Binder replacements against an integrase SAM-like N-terminal domain-containing protein

The target was an integrase SAM-like N-terminal domain-containing protein from Acidobacteriota, possibly a single domain of it.

Target sequence: MRSLQAWVSRRVGGWSLVRARGTMVRYRYREDVLTWLTRHGVCPRPSTPPALAHEFVNDLYRYELRRLREQLVSGTIPRIGYADRVVALRRKYPLVSLRPSEWAEPVS

The site centred on a helical face carrying target L52, E55, F56, D59, L60, Y63 and R67, beside a loop running from target G41 to P49. The binder was a helical miniprotein of 94 residues.

Starting binder sequence: SLEEELREAIESGDAKRAAEVLIEILKEFGKNNPEARQAYRDARYFYRRYRGRAGWEDLVAGFVFKRLLDGKFASRRLKRFLRRAKRRFLRRLQ

Co-folded model of the target and the binder:
């Protein structure tokens, strides 16, 4: 039983009414979204809720940003060029500009 | 071996075990390689945060596969094995 998919098939954070219950809900991800997800190493199944994948990618971005800052504070990388590294990191994560509902749609 | 354990987990459809074995592979590399050690810490962070969420196994396993395949610490032979394992992992869970 997939716990989250059973409770909601109505709107709660973009999830179906049956979320957090045993009913299987499947999703069709946009192809351009899947291309970026593959680059991040994120491999959703058809049953993977887009809200969960979105949370994971956003956490990955924030985590990498925190690590970059830690490298600056520790002296591992110089202050000169740090802003450019932050910009470059953000450009690797265009998916964070989209809402979870824009990543995938439920299918039957 | 960990490679054999990974193969067995994938063959049996045990996605939780597959993700955990992948993390152990990173751990072993992390003993002597700083890049791998950081990837291991990252994997542990996401494992702890996402375990128990619907579909977490695929997300964490994919993350670890990516780190191993992109890392400069894994041999070409291991990367070939991991690419095949990843393909089988994704097919088995469709």
């Amino acid at each position: 039983m997939r716990s989250l998919q059973a409770w909601v098939s109505r709107r709660v954070g973009g999830w179906s009414l049956v979320r957090a219950r045993g009913t299987m809900v499947r999703y069709r991800y946009r192809e351009d979204v899947l291309t970026w997800l593959t680059r991040h190493g994120v491999c959703p199944r058809p049953s993977t809720p887009p809200a969960l994948a979105h949370e994971f990618v956003n956490d990955l971005y924030r985590y990498e940003l925190r690590r970059l800052r830690e490298q600056l504070v520790s002296g591992t990388i110089p202050r000169i060029g740090y802003a450019d590294r932050v910009v470059a990191l953000r450009r690797k994560y265009p998916l964070v500009s989209l809402r979870p509902s824009e990543w995938a749609e439920p299918v039957s | 071996s960990l490679e054999e354990e990974l193969r067995e987990a994938i063959e049996s459809g045990d996605a939780k075990r597959a993700a955990e074995v992948l993390i152990e592979i990173l751990k072993e590399f992390g003993k002597n390689n700083p890049e791998a050690r950081q990837a291991y810490r990252d994997a542990r962070y996401f494992y702890r945060r996402y375990r128990g969420r619907a579909g977490w196994e695929d997300l964490v396993a994919g993350f670890v596969f990516k780190r191993l395949l992109d890392g400069k610490f894994a041999s070409r032979r291991l990367k070939r094995f991991l690419r095949r394992a990843k393909r089988r992992f994704l097919r088995r869970l469709q």

All structures and binding effects described here were computed, and none was measured. Each mutant was made from, and compared with, the best binder so far, termed the parent sequence.

1. The predicted affinity conferred by L59→Y trailed that of the parent sequence by a wide margin. In binder helix 4, L59 had rested on target L52 and F56. Tyrosine additionally reached target V42, T48 and A53, hydrogen bonding to the A53 backbone, but the pose shifted and binder F63 lost target F56. The larger, polar ring probably could not fit without displacing the binder.

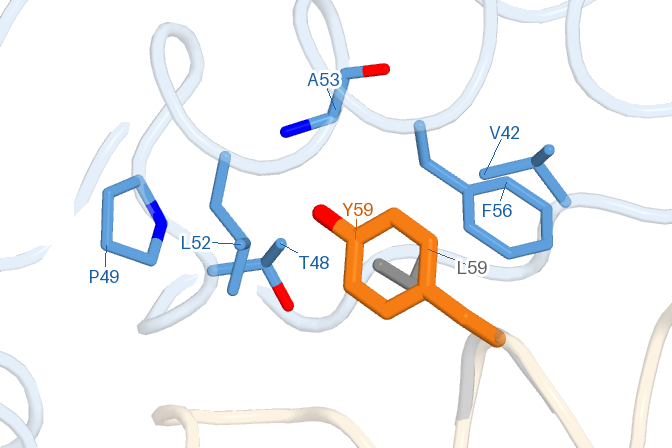
L59→Y near target V42, T48, L52, A53 and F56, with the old binder laid onto the new pose (old side chain gray, new one orange, target residues blue). Each close-up shows one of several predicted models, with close polar atoms joined by dashes; the discussion ignores those that don't recur across predictions.

2. The mutant carrying R41→D and F46→T, both in helix 3, was expected to bind less tightly than the parent sequence. Binder F46 had spanned target F56, D59, L60 and Y63, whereas threonine reached only F56. Binder D41 made a backbone hydrogen bond to target Y63, which arginine had only grazed. Lost aromatic packing was a plausible cause, although the replacements were not separated.

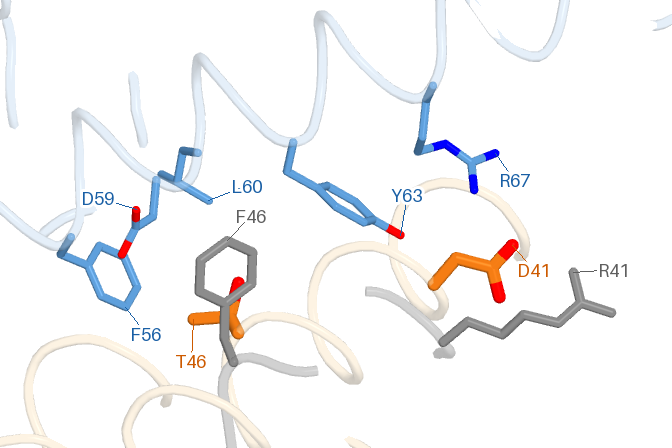
F46→T and R41→D with target F56, D59, L60, Y63 and R67.

3. With Y45→K and F46→E, predicted affinity was far lower than for the parent sequence. Both helix 3 rings had lain against target Y63, and binder F46 had also covered target F56, D59 and L60. The mutant could not be placed on the target with confidence, so its contacts were unknown. Charged side chains presumably suited this largely nonpolar patch poorly.

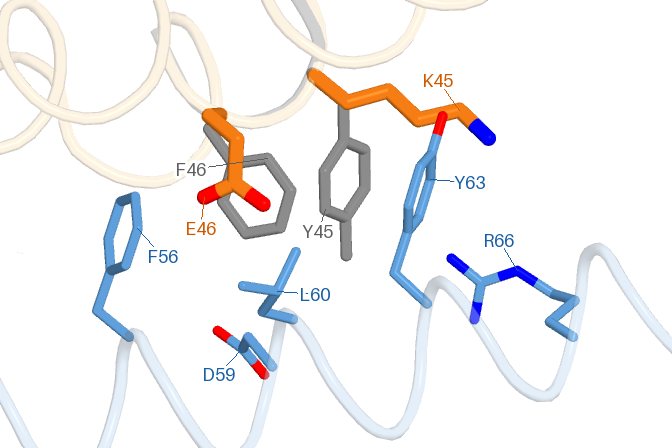
F46→E and Y45→K laid onto the earlier design's pose, with target F56, D59, L60, Y63 and R66.

4. Modelled binding after G62→I was much weaker. The helix 4 glycine had made only glancing contact with target G41 and C43, and isoleucine packed against C43. That added contact did not explain the loss, but a branched side chain may have crowded the close approach of helix and target loop.

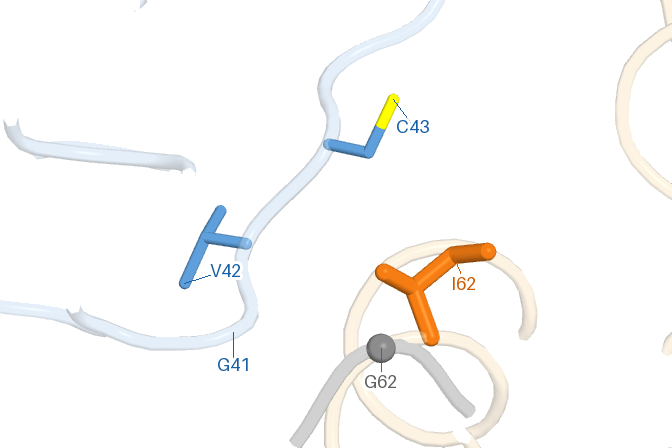
G62→I with target G41, V42 and C43.

5. Together, A54→I and L90→H yielded a binder predicted to be about equivalent to the parent sequence. Binder loop position 54 only skimmed target P49 and L52 with either residue, and histidine in helix 5 retained the leucine's contact with target C43. These peripheral positions appeared tolerant, but neither replacement was kept.

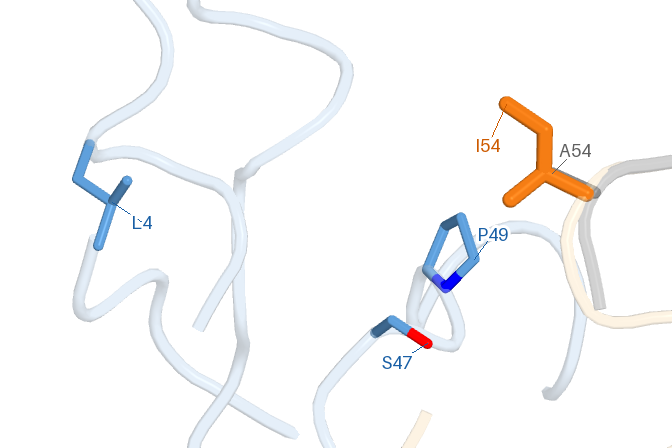
A54→I with target L4, S47 and P49.

6. The predicted consequence of Q38→R was essentially preserved binding. In helix 3, arginine lay against target R67 as glutamine had, but brought like charges together, and binder D42 lost its salt bridge to that residue. A new hydrogen bond from binder Y45 to target D59 may have compensated. The parent sequence was retained.

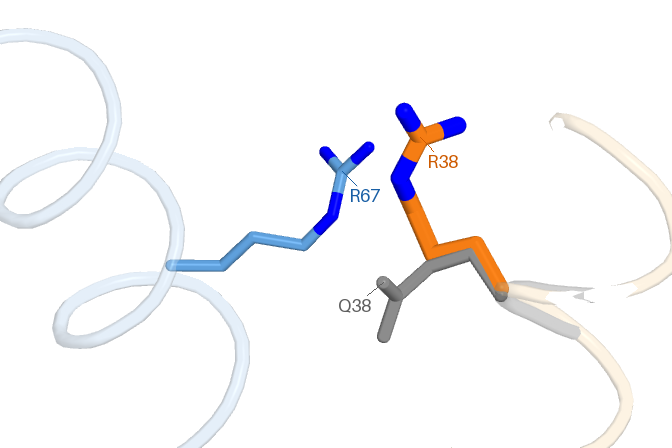
Q38→R beside target R67, with the old binder laid onto the new pose.

7. The computed affinity conferred by A74→L exceeded that of the parent sequence. Neither residue at this binder loop position touched the target consistently, although binder L59 gained contact with target T48. Any benefit was probably indirect, perhaps through the binder's own packing. This mutant became the parent sequence.

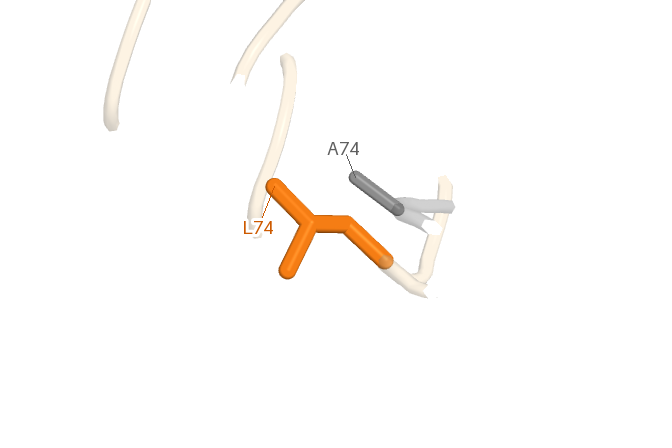
A74→L, with no target residue near enough to be drawn.

8. The mutant combining F63→L and R92→N was expected to bind more tightly than the parent sequence. In helix 4, leucine preserved the phenylalanine's packing on target F56 and L60 and its main-chain hydrogen bond with target G41. In helix 5, asparagine kept a backbone hydrogen bond to target R45. Binder V60 gained target F56, while binder L59 lost target T48. A subtle repacking was possible, but neither replacement could be credited alone. Both were carried forward.

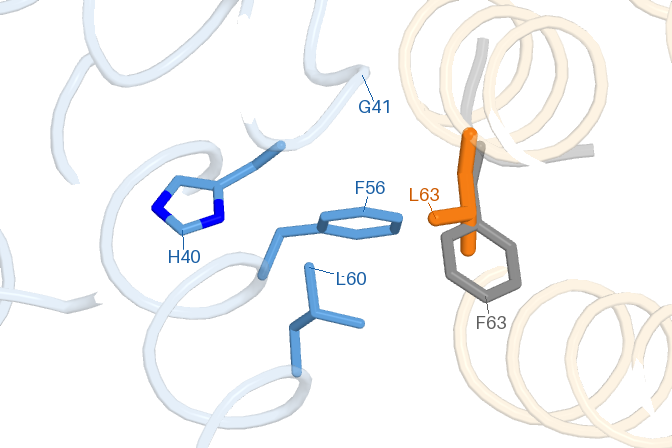
F63→L with target H40, G41, F56 and L60.

9. With R51→Y and N92→R, predicted affinity was similar to that of the parent sequence, which was retained. Binder loop position 51 made no lasting target contact with either residue. The restored R92 lacked the backbone hydrogen bond to target R45, and binder V60 left target F56, suggesting that neither contact was essential.

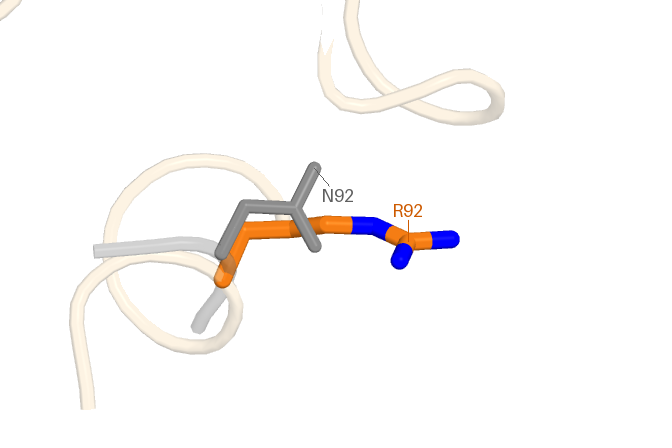
N92→R, with no target residue within drawing distance.

10. Modelled binding after R51→T and L93→R was about the same, and neither was adopted. Binder position 51 again stayed clear of the target. Near the end of helix 5, L93 had packed against target C43 and R45, whereas arginine only brushed R45. Packing at this edge apparently contributed little.

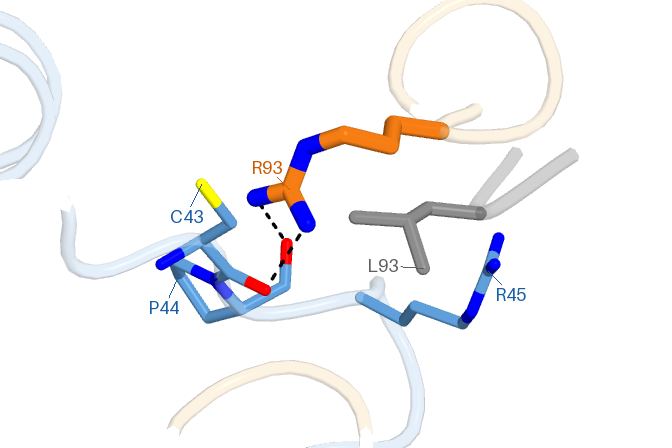
L93→R with target C43, P44 and R45.

11. Introducing L63→F and F89→L yielded a binder predicted to match the parent sequence, which remained in place. Binder F63 made the same contacts as leucine with target G41, F56 and L60, so either hydrophobic residue seemed acceptable. In helix 5, F89 had only grazed target C43; L89 formed a backbone hydrogen bond to target R45 as binder N92 lost its own.

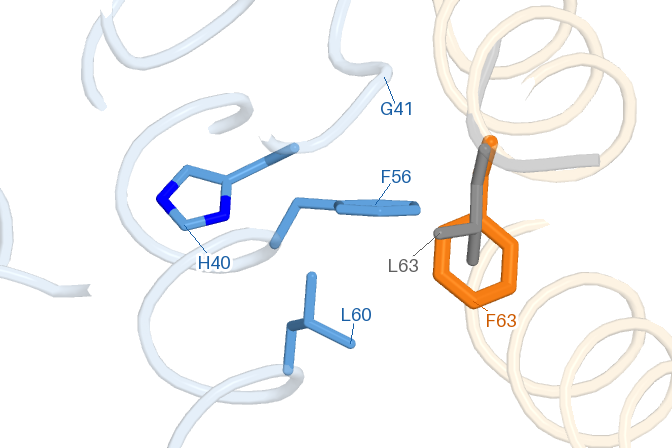
L63→F with target H40, G41, F56 and L60.

12. The expected consequence of N92→S was little change in binding, and it was not kept. Binder S92 lost the backbone hydrogen bond to target R45 and scarcely reached that residue. This single replacement suggested that asparagine was not specifically required.

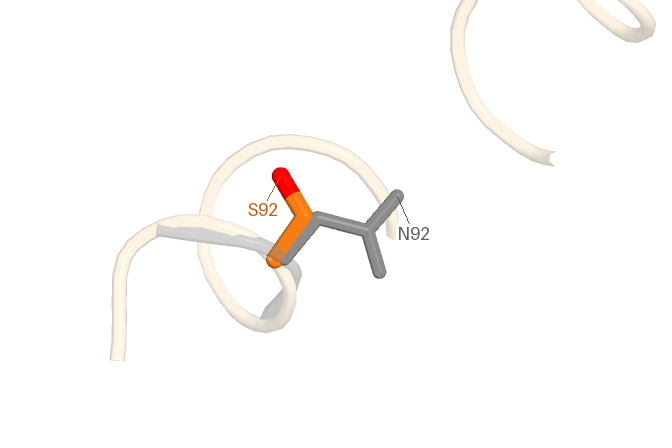
N92→S, with no target residue close enough to show.

13. The predicted affinity conferred by R67→Y with L78→V surpassed that of the parent sequence. Binder position 67, in helix 4, only brushed target L60 before and after, and position 78, in helix 5, had no persistent target contact. Binder L59 regained target T48, while hydrogen bonds from binder Y45 to target R66 and from binder K66 to the target R39 backbone disappeared. These contacts did not clearly explain the gain. Both replacements entered the parent sequence.

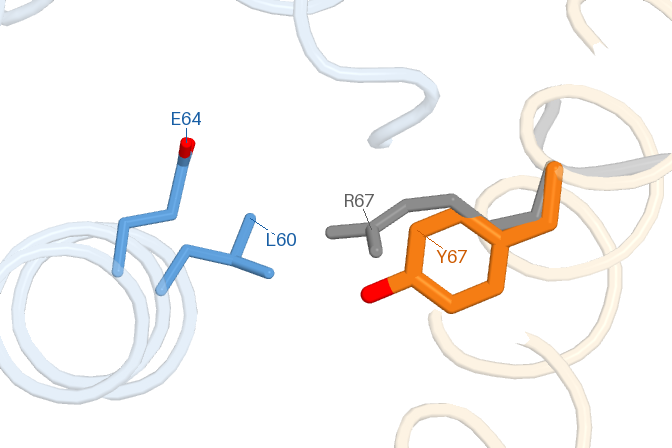
Binder R67→Y with target L60 and E64.

14. The mutant bearing Y45→F and L59→T was expected to bind far less tightly than the parent sequence. Binder F45 still lay against target Y63. Binder T59 touched target V42 and F56 but gave up the leucine's contacts with target T48 and L52, and binder V60 also lost target F56. The small, polar threonine probably underfilled the pocket, although an effect of removing the tyrosine hydroxyl could not be excluded.

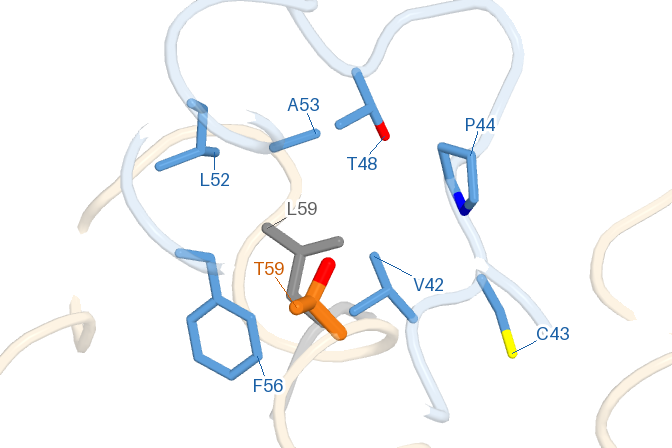
L59→T with target V42, C43, T48, L52, A53 and F56.

15. With F89→I, predicted affinity was comparable to that of the parent sequence, which was retained. Binder position 89 exchanged packing on target C43 for a backbone hydrogen bond to target R45, and binder L93 also left C43. Helix 5 again seemed able to rearrange along the target loop at little cost.

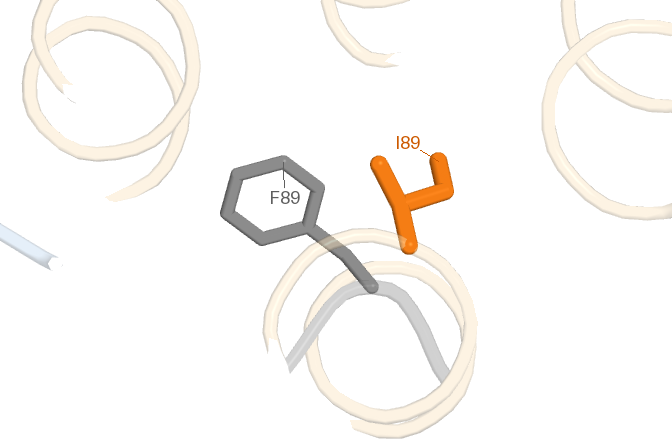
F89→I, with the old binder laid onto the new pose and no target residue near enough to be drawn.

16. Modelled binding after D42→R and L59→F was weaker. In helix 3, binder R42 lost the aspartate's hydrogen bond to target Y63 and formed a salt bridge with target E64, but sat near the like charge of target R67. Binder F59 added target V42 and A53 to the leucine's contacts. As with tyrosine, a ring may have been too bulky, although charge repulsion could also have contributed.

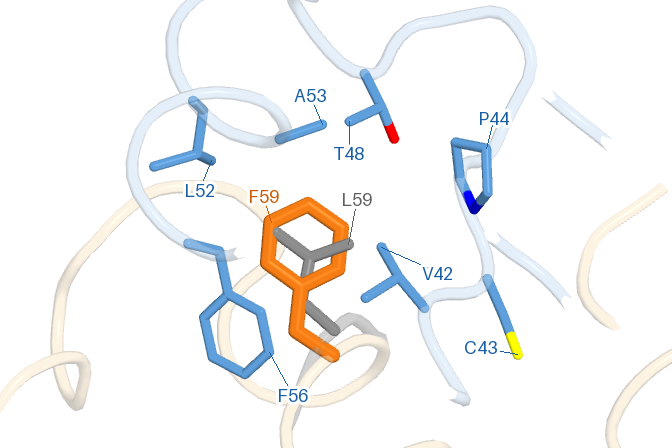
L59→F with target V42, C43, T48, L52, A53 and F56.

17. Together, K27→R and R44→L yielded a binder predicted to be on a par with the parent sequence. Neither position, in binder helices 2 and 3 respectively, engaged the target consistently before or after, which probably explained the neutral result. They were not kept.

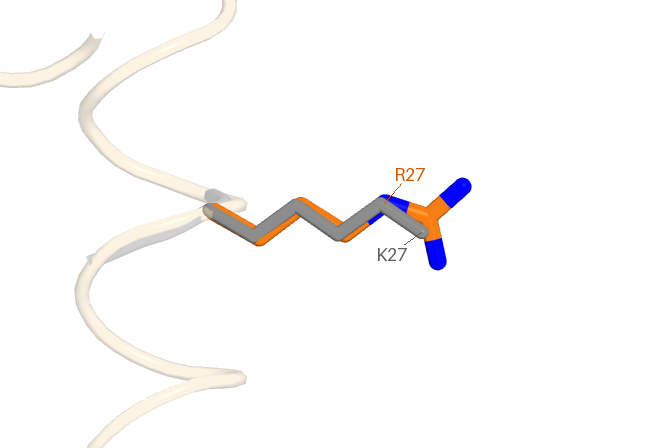
K27→R, with the old binder laid onto the new pose and no target residue within drawing distance.

The best design was mutant 13, which carried F63→L, R67→Y, A74→L, L78→V and R92→N. It had a confidently modelled interface and was predicted to bind far better than the starting binder.

Final binder sequence: SLEEELREAIESGDAKRAAEVLIEILKEFGKNNPEARQAYRDARYFYRRYRGRAGWEDLVAGLVFKYLLDGKFLSRRVKRFLRRAKRRFLRNLQ

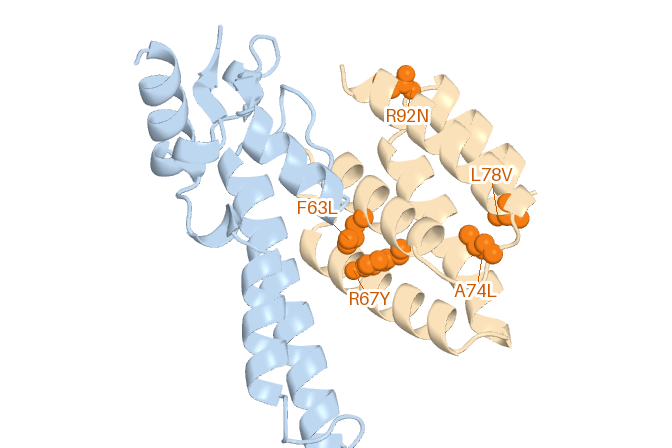
The whole final complex, with the target pale blue, the binder pale orange and side chains differing from the start as orange spheres.

Overall, the predictions favored a closely fitted hydrophobic centre around target L52, F56, L60 and Y63. This was supplied by aromatic binder residues Y45, F46 and Y50, leucine at 59, and leucine or phenylalanine at 63, with glycine preferred to isoleucine at 62 beside the target loop. Around it, binder R49, R53 and D58 formed salt bridges with target D59, E55 and R45, respectively, and binder D42 hydrogen bonded to target Y63. Binder Y50 and these three salt-bridging residues were never varied, so their importance was inferred from contacts alone.

The predictions disfavored bulk at binder position 62 and every mutant that put a ring or threonine at 59, or a small or charged residue at 46, although several of these carried a second replacement. Binder positions 89, 90, 92 and 93 tolerated varied side chains. The favored replacements left the central contacts largely intact and mostly lay at the margin of the interface or outside it, whereas extra contacts in the centre did not by themselves improve predicted binding.